# A minibinder for a HEAT repeat protein

The target is a HEAT repeat domain-containing protein from unclassified Candidatus Hydrogenedentes, or possibly one domain of it.

Target sequence: MTKLKAYDWGGDRGLLAGIDELIVAAQADKDKLAEIEQALVGVLQSDAKLPAKEYICRKLALIGTAGCVPALGEMLCDAELSDCARFALEAIPDASADEVLRGALDEAEGVARVGIVNTLGERGDQKSVPALQELGGSSDEVLSKAARAALRKIAQSE

Starting binder: DSLFEEAQARFQEVLKEKLEIKWLIFQFARYFVPPEEIEEVKEEFRRNKEKVVELYRKAAEDPEKREILIRILLQ

Here is the predicted structure of the unmutated complex.
């Protein structure tokens, strides 16, 4: 995991393949998967480079649990990190993912906010409906269109 | 060049993998689709993988967009 912290664009992709193999090998071992998850979260919370954090989010979409949700939630208001964080959160089968997405909805801005709206829609989050209805009336056309699309997707998940 | 050829090979592998295709669709929408169209375009990509191939081909013709494709596929 230490080498992953320094991974940057153009780095040794063999490092990433090695981690992928560890995850594949651990699929039948819940304790080992949890160990890998927490190691990835540790790197995610460090000064690791963006390519490393994007890779981690891709893996957490595969193996993540409630245990990584707080760390991902902290990334939602960061313009560079928000997209990869919500990709991971979208896949996590736990209600805490919805909670951090809803919590970030008012604080995030611009493209990141639109992305959070899209992810809440994709997850079918019913509790966000009042906030999304308000955003659907926004003078910001990009945000209001995204909110109305999310509402349609939430209605369809019933 | 050899990096782009490697990216093309990787693209073909990704089309076969469920989670990898989801990540690819997410990245393509992020970099190539206007924010107001993202949700609709993601749904098109999910329903019809030929639309993903079309976007890839168009992006591959632009040197600046080729660099983005290499980054996405060879991360």

Every structure and binding effect described here is inferred by computation, not observed in an experiment.

## Helix 3 and the C-terminal end

The first variant combines Glu43 to Asp, in binder helix 3, with Gln75 to Met, at the C-terminus, and predicted binding is unchanged. Asp43 keeps the salt bridge to the target's Lys153 but lies near its like-charged Glu122. Met75 trades hydrogen bonds to the target's Glu54 and Arg58 for packing on Pro51 and Glu54, perhaps an even exchange. The starting design remains the current lead.

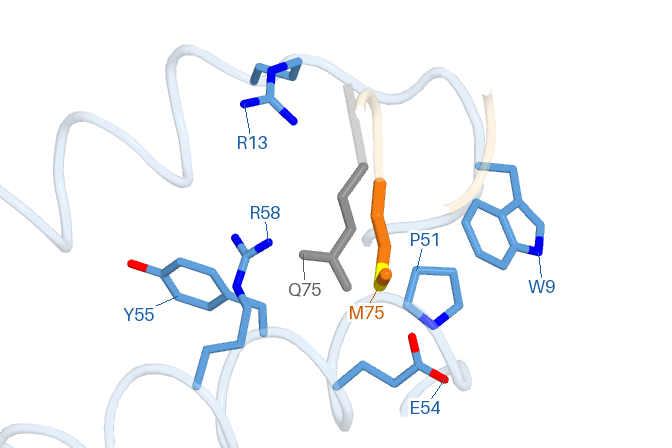
Gln75 to Met near the target's Pro51, Glu54 and Arg58, with the old side chain gray, the new one orange and target residues blue. Each close-up shows one of several predicted models, with close polar atoms joined by dashes; the text follows the consensus of the predictions, so the two can differ.

Glu36 to Trp in helix 3, with Leu74 to Asp in helix 5, is predicted to diminish binding. Glu36 and Leu74 rest against the target's Lys145 and Arg13, respectively, and the variant has no reliable docked position. Aspartate might seem a natural partner for arginine, but it gives up leucine's nonpolar surface. Either substitution could be responsible.

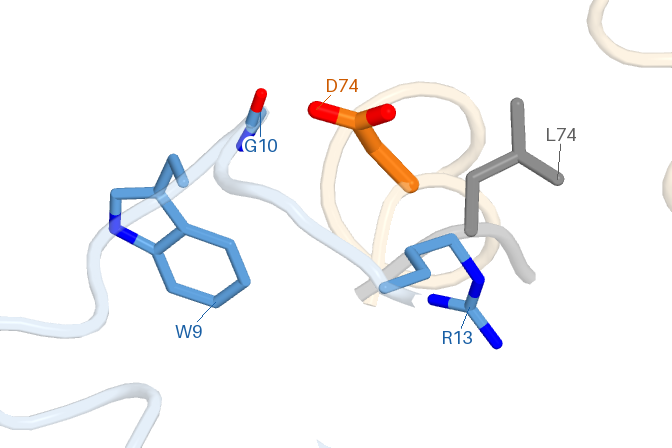
Leu74 to Asp, with the target's Trp9, Gly10 and Arg13.

Pro35 to Ile, in helix 3, leaves predicted affinity where it was. Proline only grazes the target's Val111, Val114 and Val142, whereas isoleucine packs against all three. The chemistry matches, yet the added contact brings no evident gain.

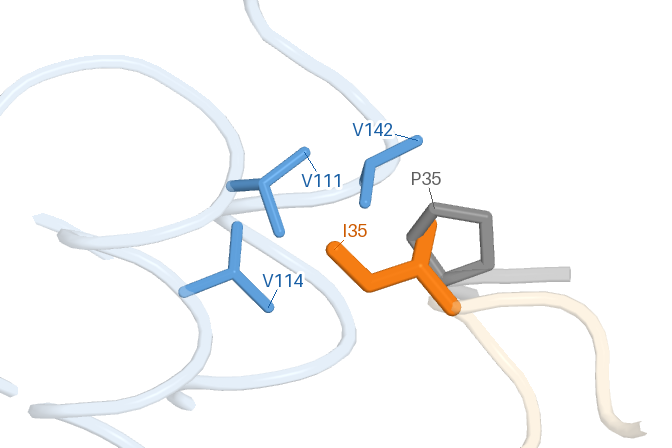
Pro35 to Ile beside the target's Val111, Val114 and Val142.

## Helix 2 and the contacts around it

With Trp23 to Leu and Arg30 to Tyr, both in helix 2, predicted affinity decreases. In the current lead, Trp23 lies against the target's Glu54, Arg58 and Phe87, while Arg30 forms salt bridges with its Glu54 and Asp83. The variant cannot be placed with confidence, plausibly because a broad ring and a complementary charge disappear together.

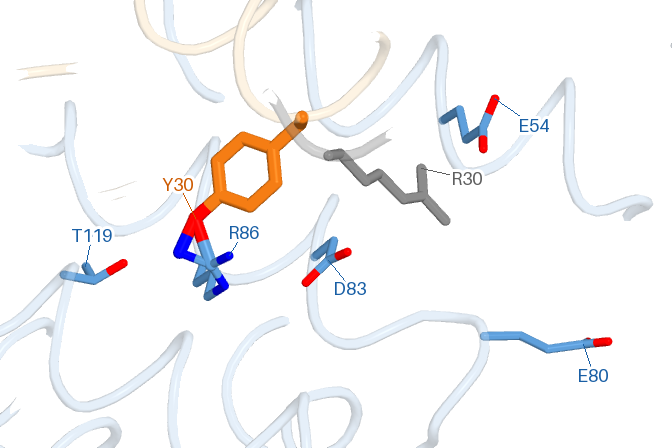
Arg30 to Tyr, with the target's Glu54, Glu80 and Asp83.

A variant carrying Lys22 to Tyr in helix 2 and Arg71 to Val in helix 5 is predicted to bind worse. Lys22 only brushes the target's Phe87 and Glu90, but Arg71 packs on its Trp9, a contact that short valine may be unable to make. No dependable complex emerges to help separate the two effects.

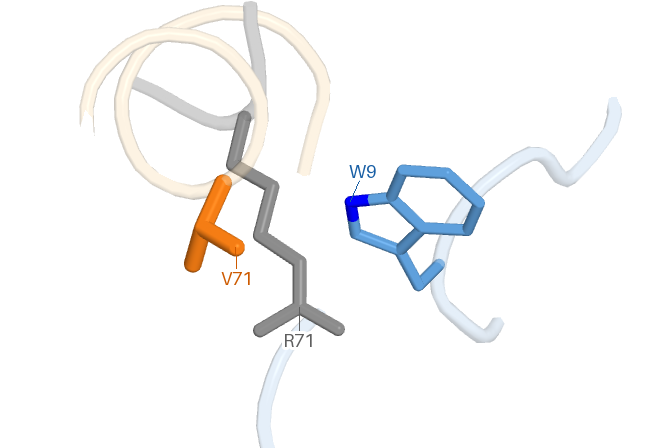
Arg71 to Val next to the target's Trp9.

Glu6 to Arg in helix 1, together with Glu36 to Leu, makes no difference to predicted binding. Position 6 loses its salt bridge to the target's Arg13, while Leu36 packs on the target's Glu141 and Val142. Binder Lys22 and Glu40 also pick up salt bridges, so gains may offset losses.

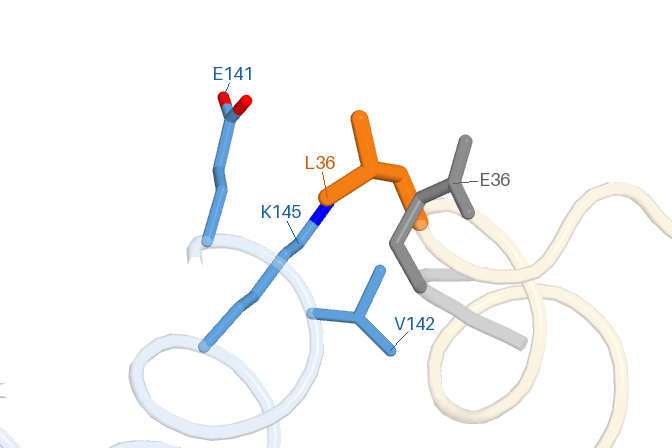
Glu36 to Leu, with the target's Glu141, Val142 and Lys145.

Phe26 to Trp in helix 2, paired with Glu43 to Asp, is predicted to boost binding. Tryptophan covers the same target residues as phenylalanine, Asp83, Arg86 and Phe87, with a larger ring, and Asp43 still pairs with the target's Lys153. Binder Leu19 and Lys22 now pack on Phe87 too, and Lys22 reaches the target's Glu90, although Arg30 lets go of Asp83. Since Asp43 appeared earlier without benefit, Trp26 is the likelier contributor, but it is never tested alone. This variant becomes the current lead.

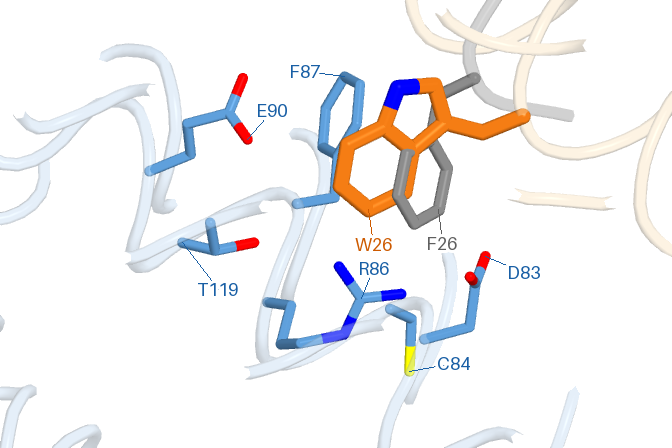
Phe26 to Trp against the target's Asp83, Arg86 and Phe87.

## The charged face of helix 3 and the helix 2 rings

After Glu40 to Tyr, in helix 3, predicted binding is unchanged. The salt bridge to the target's Lys145 goes, and tyrosine finds no lasting partner, which suggests that this ion pair contributes little.

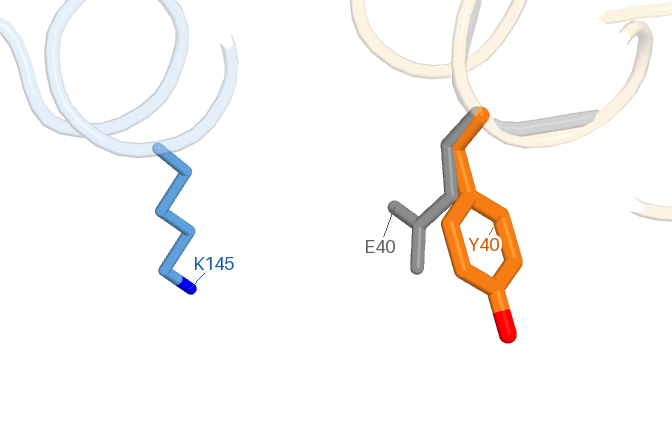
Glu40 to Tyr near the target's Lys145.

Predicted affinity decreases sharply with Arg30 to Asn and Lys42 to Glu, the latter in helix 3. Arg30 pairs with the target's Glu54, and Lys42 with its Asp83, despite lying near its Arg86. The variant removes both positive charges and adds a negative one. Its docking becomes uncertain, probably reflecting a poor match to these acidic residues.

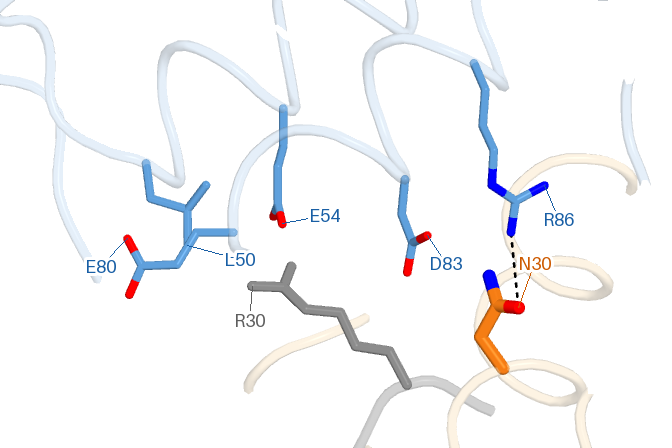
Arg30 to Asn, with the target's Glu54, Glu80 and Asp83.

Trp23 to Phe, with Arg46 to Lys in helix 3, is predicted to bind about as well as the current lead. Phenylalanine retains the target's Arg58 and Phe87 but loses Glu54 and Cys84. Lysine keeps the salt bridge to the target's Glu122 and drops the one to Glu90. Each preserves its chemical class, and apparently the contacts that matter most.

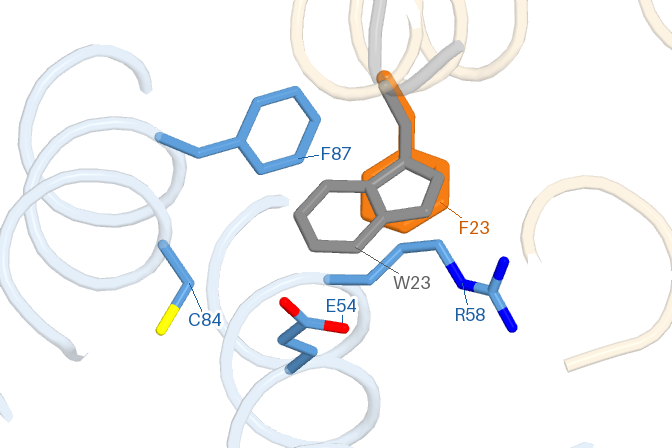
Trp23 to Phe among the target's Glu54, Arg58, Cys84 and Phe87.

Predicted binding also holds steady with Trp26 to Tyr and, in helix 4, Leu55 to Phe. Tyrosine stays on the target's Asp83 and Phe87, exchanges Arg86 for Cys84, and hydrogen-bonds to Glu54, so a different aromatic ring seems able to serve here. Binder position 55 has no persistent target contact in either form.

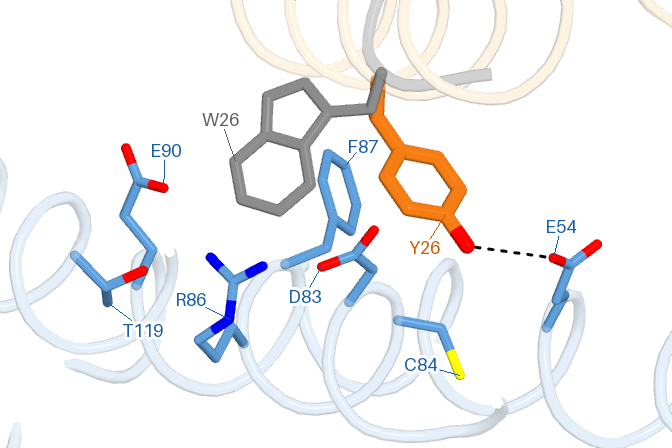
Trp26 to Tyr, with the target's Glu54, Asp83, Arg86 and Phe87.

## Helix 5 and the contacts of helices 1 to 3

Leu74 to Ala is predicted to diminish binding greatly. Leucine packs on the target's Arg13, and with only a methyl group in its place the binder has no convincing docked arrangement. This single substitution isolates the position and agrees with the earlier Asp74 variant. A sizeable nonpolar side chain appears necessary, whether to cover Arg13 or to support the binder's own fold.

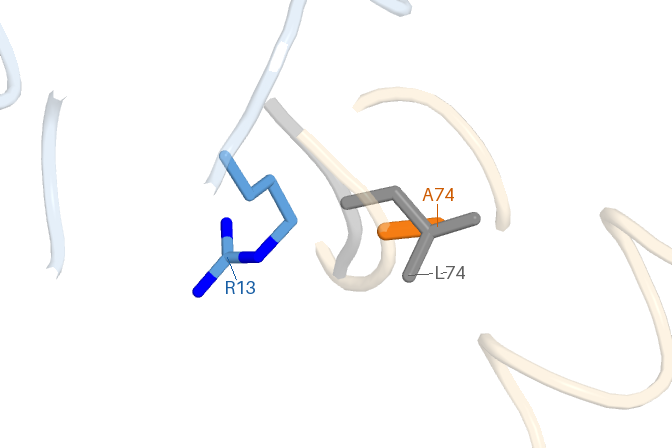
Leu74 to Ala beside the target's Arg13.

Glu6 to Val, with Glu39 to Gln in helix 3, leaves predicted affinity about the same. The salt bridge from position 6 to the target's Arg13 again proves dispensable. Gln39 gives up both a salt bridge to the target's Arg86 and a likely repulsion from its Asp83. The binder shifts, and Gln39 keeps a hydrogen bond to the target's Asn118 while packing on Ala149, Ala150 and Lys153.

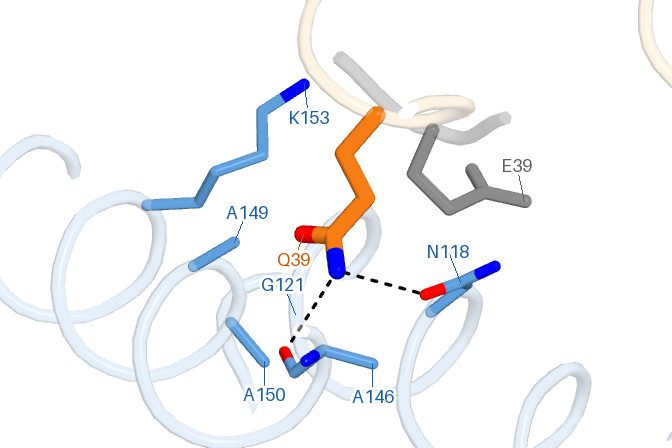
Glu39 to Gln, with the old binder laid onto the new pose, near the target's Asn118, Ala149, Ala150 and Lys153.

The variant with Arg30 to Glu and Arg71 to Asn is predicted to bind far worse. An acid replaces the partner of the target's Glu54, a short amide replaces the side chain lying on its Trp9, and no trustworthy complex results. Every variant altering either arginine loses predicted affinity, though always with a second substitution present.

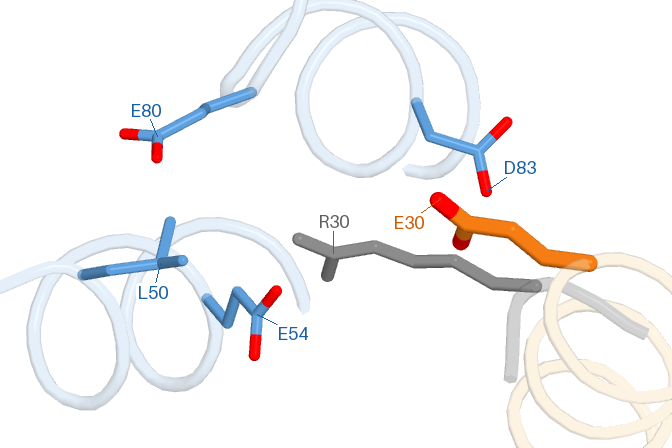
Arg30 to Glu, with the target's Glu54, Glu80 and Asp83.

With Leu19 to Tyr in helix 2 and Pro35 to Val, predicted binding is unchanged. Tyrosine keeps leucine's packing on the target's Leu62 and Phe87, loses Ala61, and adds Arg58, including a hydrogen bond to its backbone. Val35 settles on the target's Val111, with no more evident benefit than isoleucine gave.

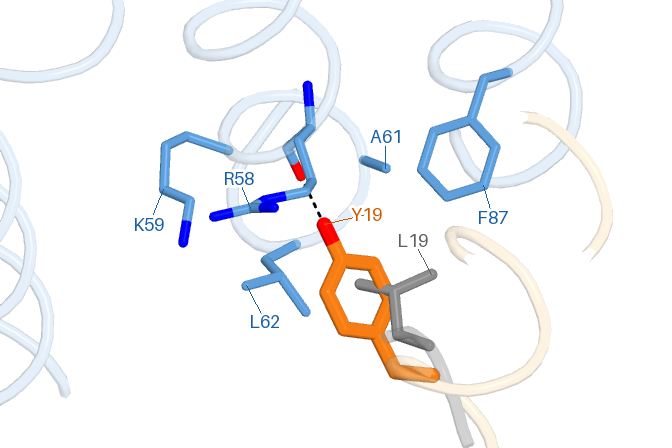
Leu19 to Tyr among the target's Arg58, Ala61, Leu62 and Phe87.

Combining Glu40 to Ile with Lys42 to Glu, the next variant has greatly reduced predicted binding. The side chains that pair with the target's Lys145 and Asp83 are both gone, and the binder's placement is unresolved. Because Glu40 could be replaced by tyrosine without cost, suspicion falls on Glu42, which would put a negative charge next to Asp83.

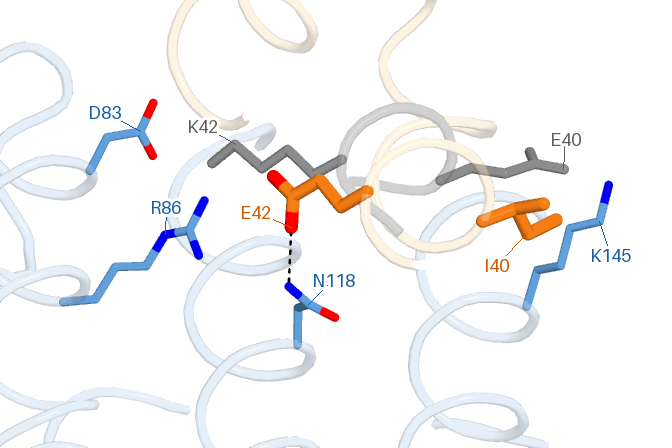
Lys42 to Glu and Glu40 to Ile, with the target's Asp83, Arg86 and Lys145.

## Helix 2 and the C-terminal residue

Leu19 to Phe, on its own, is predicted to boost binding substantially. The ring keeps the target's Ala61, Leu62 and Phe87 and extends onto Arg58, while binder Tyr31 gains a hydrogen bond to the target's Glu54. Phenylalanine seems to fill this largely nonpolar patch better than leucine, without the hydroxyl that tyrosine has to accommodate. The variant becomes the current lead.

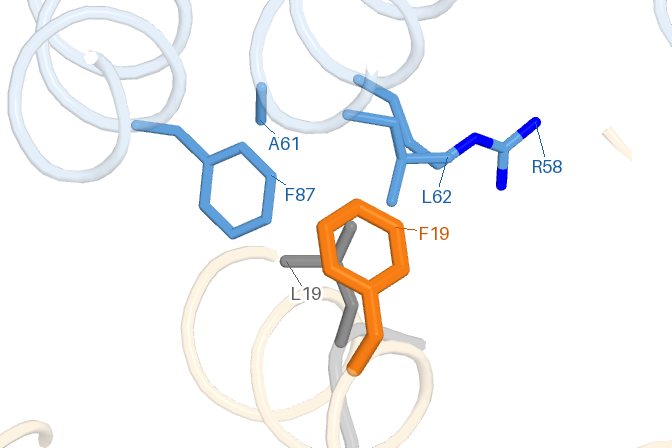
Leu19 to Phe against the target's Arg58, Ala61, Leu62 and Phe87.

For Trp23 to Tyr with Gln75 to Val, predicted affinity decreases steeply. Tyr23 keeps the target's Arg58 and Phe87 but loses Glu54, much as the tolerated phenylalanine did. Val75 packs on the target's Trp9 and forfeits hydrogen bonds to Tyr7, Pro51 and Arg58. Those losses may matter, although nonpolar methionine, which kept a backbone bond to Tyr7, was accepted earlier. The added hydroxyl at position 23 could also contribute.

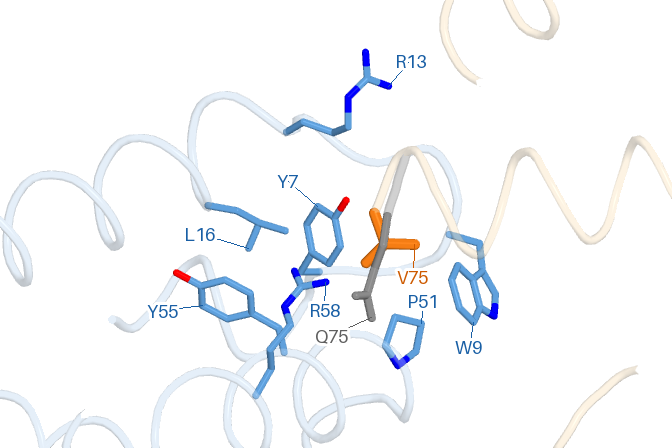
Gln75 to Val, with the target's Tyr7, Trp9, Pro51 and Arg58.

Predicted binding is improved by Ile21 to Leu, in helix 2, together with Gln75 to Asn. Position 21 makes no sustained target contact before or after. Asn75 both hydrogen-bonds to and packs on the target's Tyr7, and bonds to Arg58 through its own backbone, while binder Arg46 loses its link to the target's Glu90. The shorter amide may fit more snugly, but an effect of Leu21 within the binder cannot be excluded. Both substitutions are kept.

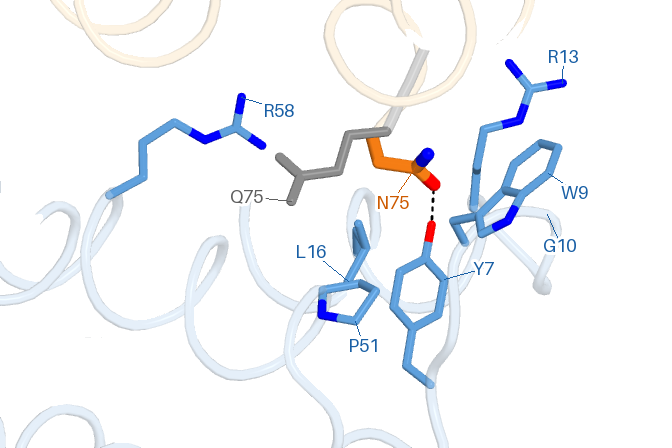
Gln75 to Asn, with the target's Tyr7, Pro51 and Arg58.

## What this target wants from a binder

That last variant is the best overall. It carries Phe19, Leu21, Trp26, Asp43 and Asn75, has a confidently modelled interface, and is predicted to bind far better than the starting design.

Final binder: DSLFEEAQARFQEVLKEKFELKWLIWQFARYFVPPEEIEEVKDEFRRNKEKVVELYRKAAEDPEKREILIRILLN

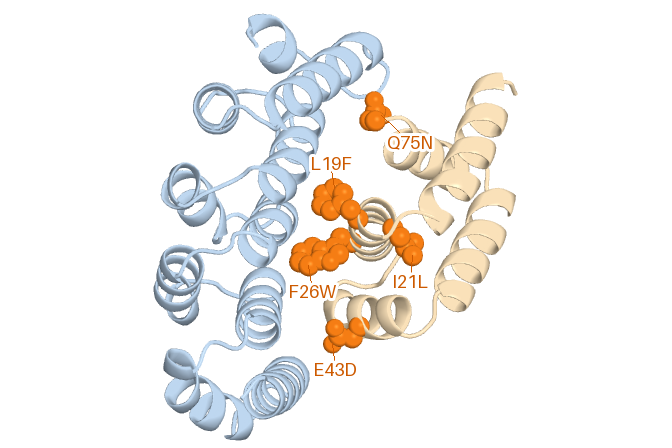
The final complex, with the target pale blue, the binder pale orange and side chains that differ from the start as orange spheres.

The predictions favor a row of aromatic side chains on helix 2, all meeting the target's Phe87. Phenylalanine at binder position 19 gives the clearest gain. Position 23 accepts tryptophan or phenylalanine, and position 26 tryptophan or tyrosine. At the C-terminal end, they favor Leu74 against the target's Arg13 and a residue 75 that hydrogen-bonds to its Tyr7, with asparagine in the best design.

On evidence from paired substitutions, they also favor keeping Arg30 and Lys42 by the target's acidic Glu54 and Asp83, and Arg71 on its Trp9. Binder positions 6, 35, 39 and 40 look more forgiving, and extra packing at 35 earns nothing. The changes to avoid are a small or acidic residue at 74 and, less certainly, acids at 30 or 42 and short side chains at 71.